Student: My target is a polyketide cyclase from Hyphomicrobiales, possibly just one domain of it.
Target sequence: MAQSVLFIERTIDTSRDKLWRCWTDAALLKQWFCPKPWTVPDAELDIRPGGVFRTVMQGPNGERHDNPGQVLALRPLEQLITSDAFTGDWQPGEKPFLISVVTMLDAGNGMTHYRWEARHWSEEDQKSHEEMGFEAGWNASTDQLEALAKRL
The binder is a 94-residue helical minibinder.
Starting binder sequence: MSEEERRRRDLLRREKIEKMAEALYEALRRGPGPDENAAINFAALAYRGIRAGLSAEQLYDFLEFAAERGALDDPGLSYEKVRALLDEFMRRRR

Folding the sequences together gives this model.
């Protein structure tokens, strides 16, 4: 695995339970997970260790990416860890790229310390993700998440 | 190996992984904070063991072997380290 992590961090003016819902309810996740004009026409979530975590992403020019994955571990309202190393029920994925670690800590005053990490199975994949625009893309998705969670 | 035998092997392997994952998940819930290294390293070890063709029993034993050597808590568990653990495990088991 790569030695460092890519990440974003924010203090969001909403509670952990609303952010958690946005991550764990497929209907909500589809509204924010990809930066517009990309969309998420399908999402399949089973929030337990070994449960599927799959999204379908569709671009404005007809691009379509099926992203199979799995939940590795979770602490309700606090942390969700997923990866494409498995596609559900511990079936191995073809070419693992990413490990996603999201953490939500109560910051007081109805606020949340939110951190979303991208860890990669190799230094090469991490560098590739940076070059493809990790920071801009994940920040744009997080802007959408924040707006959605505040409306819940 | 028949299709039925392969399907049975895959099911048994999945059940063993699920049991170990449940134990890890329970430990994560009781710990003082996020145990992302343990969860990530478990996935790395399990993935490599499965891709190496380990049976359900071998995979369980390999994960236990690696845990005994501190692999779950290693913040820098690389592919090379996992490969080395797997190679050592395979040597010891004849």
How does it sit?

Tutor: Two binder helices do most of the work. On helix 1, R14 forms a salt bridge with the target's D89, while I17 and A21 pack on the target's W90. On helix 2, E36 and N37 reach target R119, I40 packs on target M1 and I99, A43 on L72, A44 on W121, and Y47 sits among target loop residues A85, F86, P92 and P96. Structures and outcomes here all come from a prediction model, and no experiment has checked them. A mutant becomes the template only if it is predicted to bind better than the current one.

Student: Start with R14Q and R51F. R14, on helix 1, pairs with target D89; R51, on helix 2, hydrogen-bonds to the backbone of target G93. Is this mutant predicted to strengthen or weaken binding?

Tutor: To weaken it, by a large margin. The model no longer places the binder with confidence, so there are no new contacts to read. A likely reason is that glutamine lacks the charge that R14 offers D89.

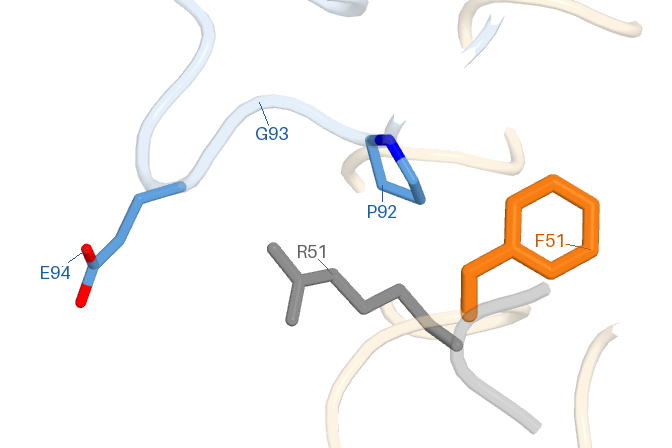
Close-up of R51F near target P92, G93 and E94, with the old side chain gray, the new one orange and the target blue. Each close-up shows one of several predicted models, with close polar atoms joined by dashes; the text goes by what most predictions agree on, which may be fewer bonds.

Student: Next, A43E and I50V, both on helix 2. A43 packs on target L72 and I50 on target P92. Hypothetically, would these make the binder better or worse?

Tutor: Much worse, by prediction, and again without a reliable pose. Glutamate probably suits this spot badly, since it brings a charge to greasy L72.

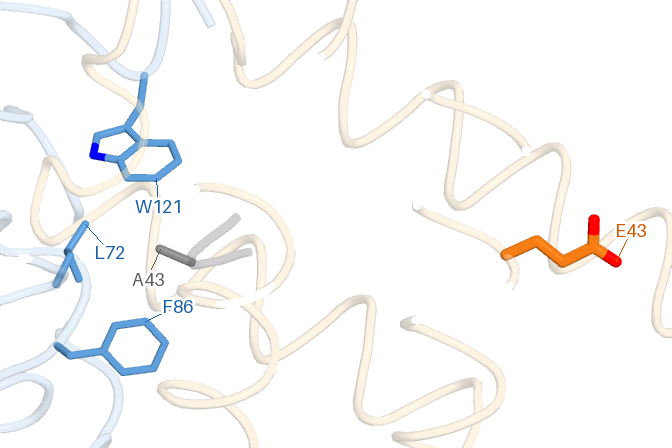
Close-up of A43E, laid onto the earlier design's pose, near target L72, F86 and W121.

Student: Now I17A, A43V and A44V. I17 packs on target W90, A43 on L72 and A44 on W121. Tell me if this compromises binding.

Tutor: Yes, predicted binding is badly compromised, and the binder's placement is uncertain. Cutting I17 down to alanine may leave too little side chain to cover W90, but the three substitutions can't be separated.

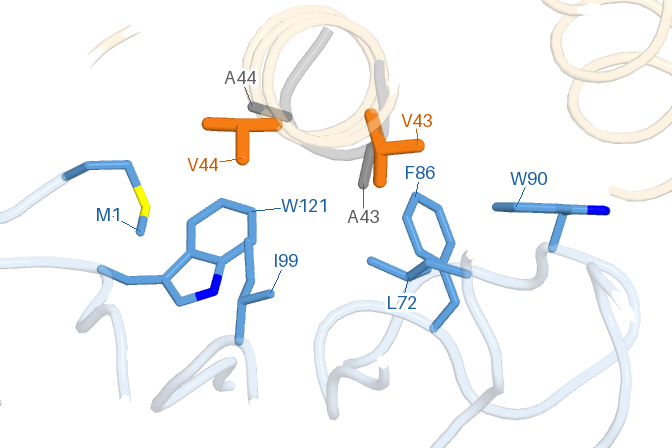
Close-up of A43V and A44V near target M1, L72, F86, W90, I99 and W121.

Student: What about L28A and P34D? L28, on helix 1, only grazes target A73; P34, in the loop between the helices, packs on target Q79. Is binding predicted to strengthen or weaken?

Tutor: To weaken, again by a lot, with no trustworthy pose. Aspartate probably gives up proline's packing surface and adds a charge in its place.

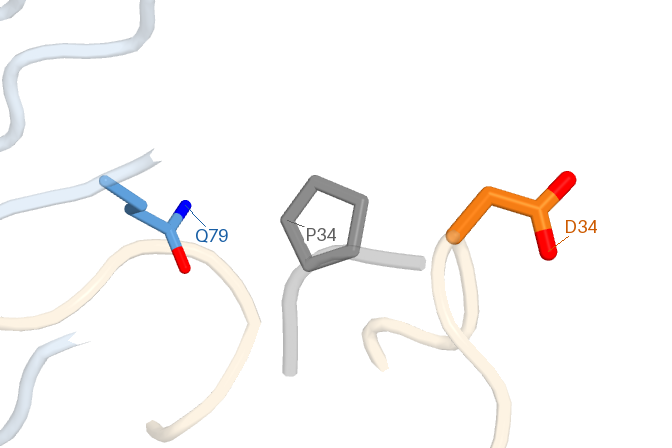
Close-up of P34D, laid onto the earlier design's pose, near target Q79.

Student: Then Y25V, G31W and S78M. Y25 makes only slight contact with target L74 and P76; loop residues G31 and S78 touch nothing steadily. Would this mutant be better or worse?

Tutor: Worse, the model predicts, though not drastically. None of the new side chains gains a steady contact, the binder shifts, and I17 loses its packing on W90. The contacts don't show which substitution causes that.

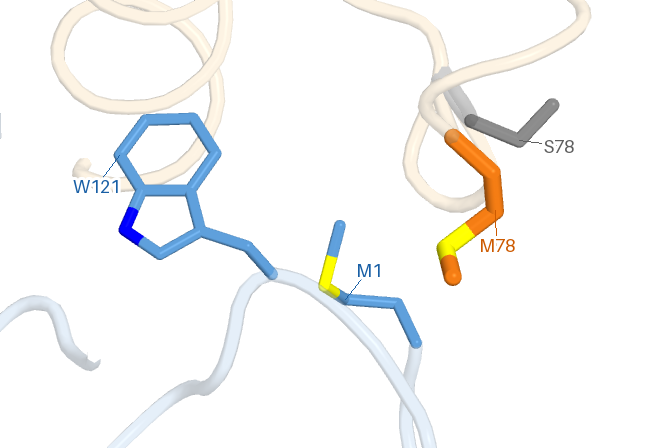
Close-up of S78M near target M1 and W121.

Student: Back to helix 2 with N41V, F42M and A43K. N41 lightly touches target M1, F42 packs on W90 and A43 on L72. Does this compromise binding?

Tutor: Yes, severely, according to the prediction, and the pose can't be relied on. Lysine at 43, like glutamate, would set a charge beside L72, which may be part of the problem.

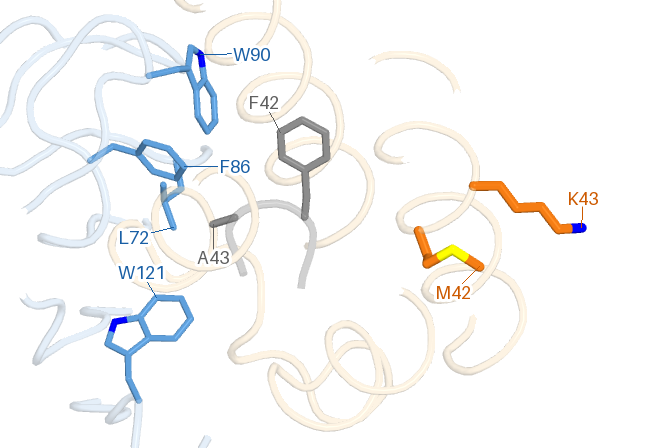
Close-up of A43K and F42M, laid onto the earlier design's pose, near target L72, F86, W90 and W121.

Student: E18R, A43S and Y47F? E18 sits near target D89, two like charges. A43 packs on L72. Y47 packs on A85, F86, P92 and P96 and hydrogen-bonds to the backbone of G93. Is the mutant predicted to bind more strongly or more weakly?

Tutor: Far more weakly, with no dependable pose. The contacts don't explain it: on paper, arginine at 18 should suit D89 better than glutamate does.

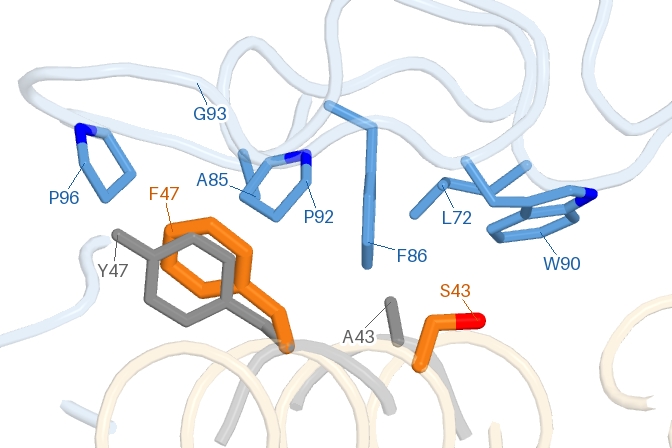
Close-up of Y47F and A43S near target L72, A85, F86, W90, P92, G93 and P96.

Student: Now I17M, A44L and A46I. I17 packs on target W90, A44 on W121, and A46 only brushes F86. Better or worse, hypothetically?

Tutor: Much worse in the prediction, and the binder isn't placed confidently. Leucine and isoleucine are bulkier than the helix 2 alanines they replace, so crowding is a fair guess.

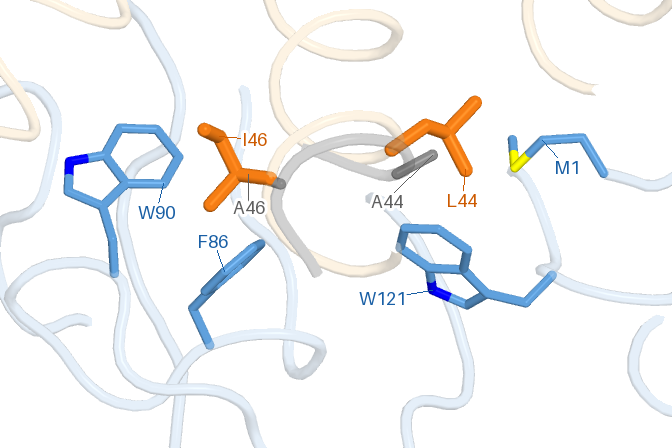
Close-up of A44L and A46I near target M1, F86, W90 and W121.

Student: Try I17L with P34I. I17 packs on target W90, P34 on Q79. Is binding compromised?

Tutor: No, predicted binding stays about the same, so the template doesn't change. L17 still packs on W90, as expected from a side chain of similar size and greasiness. I34 makes only faint contact with target R75, while E36 gains packing on V101.

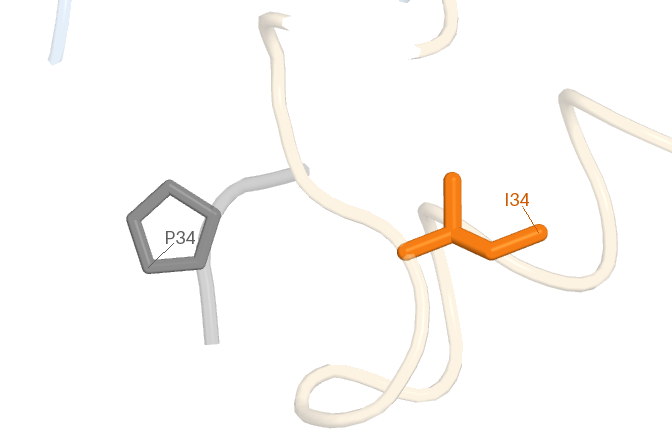
Close-up of P34I, with the old binder laid onto the new pose and no target residue close enough to be drawn.

Student: Next, A21F, R29N and E36V. A21 packs on target W90, and R29 has no steady contact. E36 hydrogen-bonds to Q79 and pairs with R119, but lies near E117, a like charge. Stronger or weaker?

Tutor: Stronger, by prediction, so this mutant becomes the template. F21 packs on target P49 as well as W90, V36 packs on V101, and N29 still touches nothing. Larger greasy surface at 21 and 36 probably outweighs the lost salt bridge, though the substitutions weren't separated.

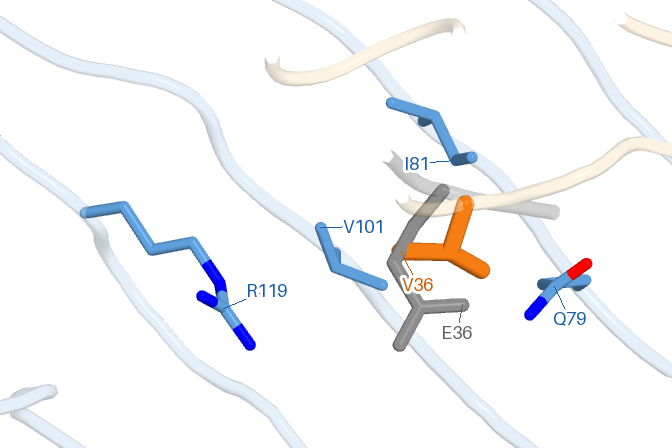
Close-up of E36V near target Q79, I81, V101 and R119.

Student: On that template, R13M, F21M and A43T. R13 hydrogen-bonds to target Q91, F21 packs on P49 and W90, and A43 now packs on W121. Would the binder be better or worse?

Tutor: Far worse, the model predicts. M13 touches nothing steadily, and M21 keeps W90 but loses P49. T43 actually packs on more: L72, I99 and W121. The pose shifts, and losing the aromatic ring at 21 may contribute.

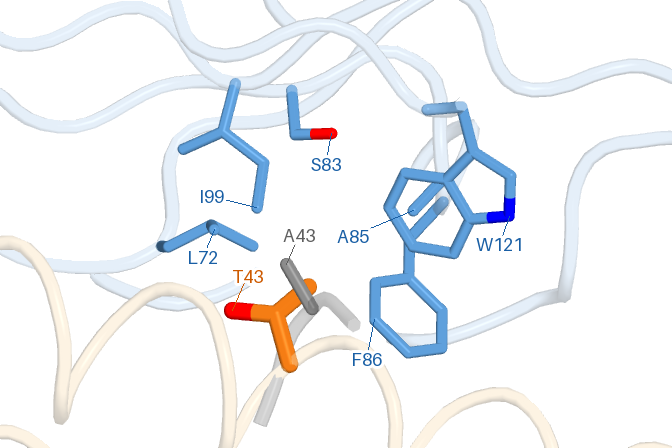
Close-up of A43T near target L72, S83, A85, F86, I99 and W121.

Student: P32T and P34D, both in the loop. P32 just grazes target R75; P34 packs on L74 and R75. Do they compromise binding?

Tutor: Yes, heavily, in the prediction. Neither new residue holds a steady contact, and the binder shifts. Neighbouring D35 gains a salt bridge with R75, but that evidently doesn't compensate. Losing proline's packing at 34 is again a plausible cause.

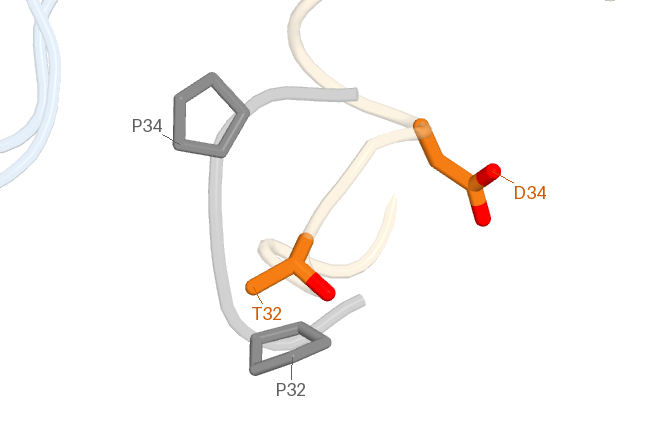
Close-up of P34D and P32T, with the old binder laid onto the new pose and no target residue close enough to be drawn.

Student: K16F and F42L? K16, on helix 1, has no steady contact; F42 packs on target F86 and W90. Is binding predicted to strengthen or weaken?

Tutor: To weaken greatly. F16 touches nothing, L42 loses both F86 and W90, and the pose shifts. Leucine probably can't replace the aromatic ring at 42.

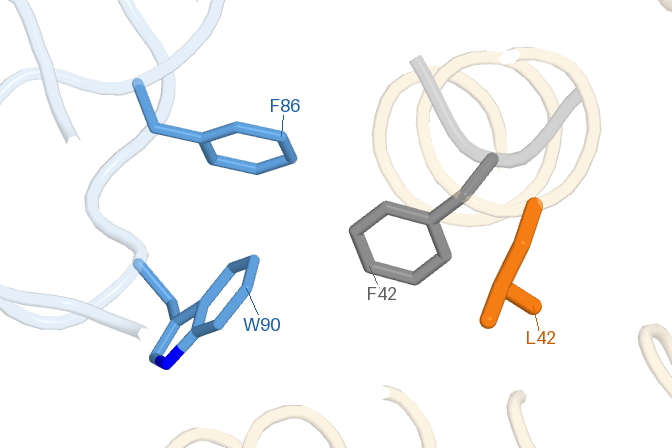
Close-up of F42L near target F86 and W90.

Student: P34Y with F42I, then. P34 packs on target L74 and R75, F42 on F86 and W90. Better or worse?

Tutor: Worse, by prediction, though less dramatically. Y34 still packs, on R75 and Q79, but I42 has no steady contact and the binder shifts. The missing ring at 42 is the likelier culprit, though the pair wasn't split.

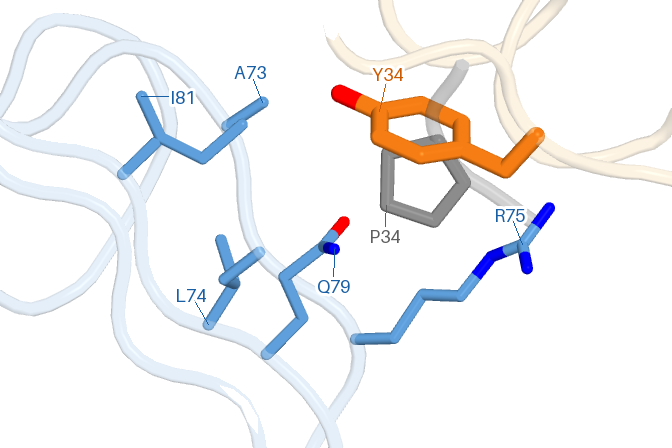
Close-up of P34Y near target A73, L74, R75, Q79 and I81.

Student: F21Y and Y47L. F21 packs on target P49 and W90; Y47 now packs on P96 and W121. Tell me if this compromises binding.

Tutor: It doesn't; the model predicts stronger binding, and this becomes the template. Y21 keeps P49 and W90 and adds a hydrogen bond to the backbone of target L72. L47 packs on F86 and P92. The pose shifts, and M20, L24 and L28 lose contacts. Tyrosine's mix of ring and hydroxyl probably helps, but L47 may share the credit.

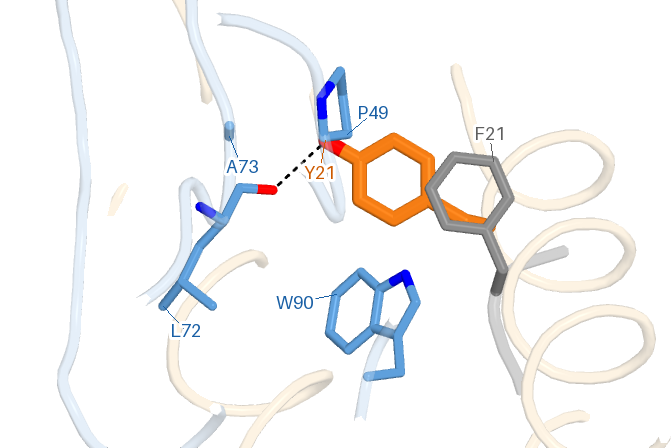
Close-up of F21Y near target P49, L72, A73 and W90.

Student: And R13E, Y21I and L47Y? R13 hydrogen-bonds to target Q91, Y21 has the contacts you just described, and L47 packs on F86 and P92. Stronger or weaker?

Tutor: Much weaker, by prediction. E13 has no steady contact, and I21 keeps only W90. Y47 regains A85, P96 and the hydrogen bond to G93's backbone, yet that doesn't rescue the mutant. Losing the ring and hydroxyl at 21 is one likely reason.

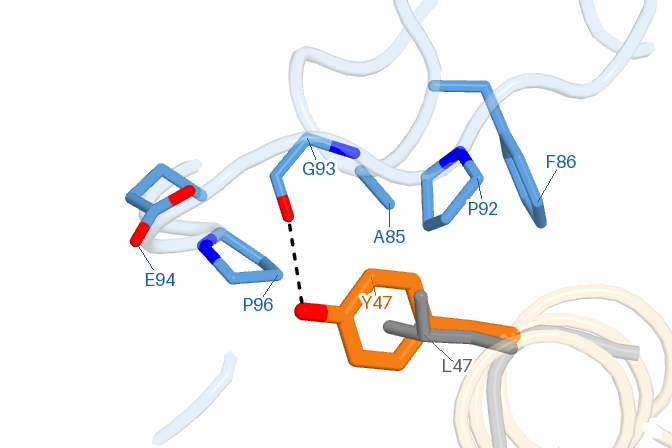
Close-up of L47Y near target A85, F86, P92, G93, E94 and P96.

Student: So which design is best overall?

Tutor: The F21Y/Y47L mutant, predicted to bind far better than the start. It carries A21Y, R29N, E36V and Y47L.
Final binder sequence: MSEEERRRRDLLRREKIEKMYEALYEALNRGPGPDVNAAINFAALALRGIRAGLSAEQLYDFLEFAAERGALDDPGLSYEKVRALLDEFMRRRR

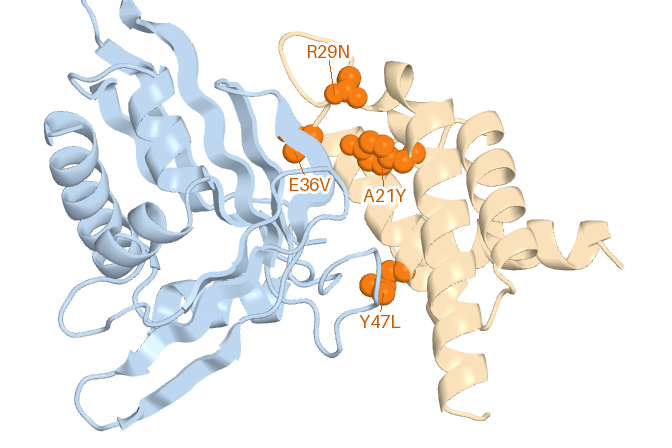
The whole final complex, target pale blue and binder pale orange, with the side chains that differ from the start as orange spheres.

Student: What does this target want from a binder?

Tutor: The predictions favor an aromatic residue at 21, against target W90 and P49: phenylalanine and tyrosine appear in the improved mutants, methionine and isoleucine in much weaker ones. They favor keeping F42, since methionine, leucine and isoleucine all coincide with losses. At 17, a medium-sized greasy residue suits W90; isoleucine and leucine hold up, while alanine and methionine appear in failures.

Valine at 36 looks good facing I81 and V101, and leucine at 47 facing F86 and P92, though each arrived with other changes. Keep the small alanines at 43 and 44, where every replacement tried accompanies a loss, and keep R13 near Q91 and R14 near D89. At 34, avoid aspartate, which sits in two badly weakened mutants; proline is the safe choice. Most substitutions came in groups, so treat these as leads, not proven rules.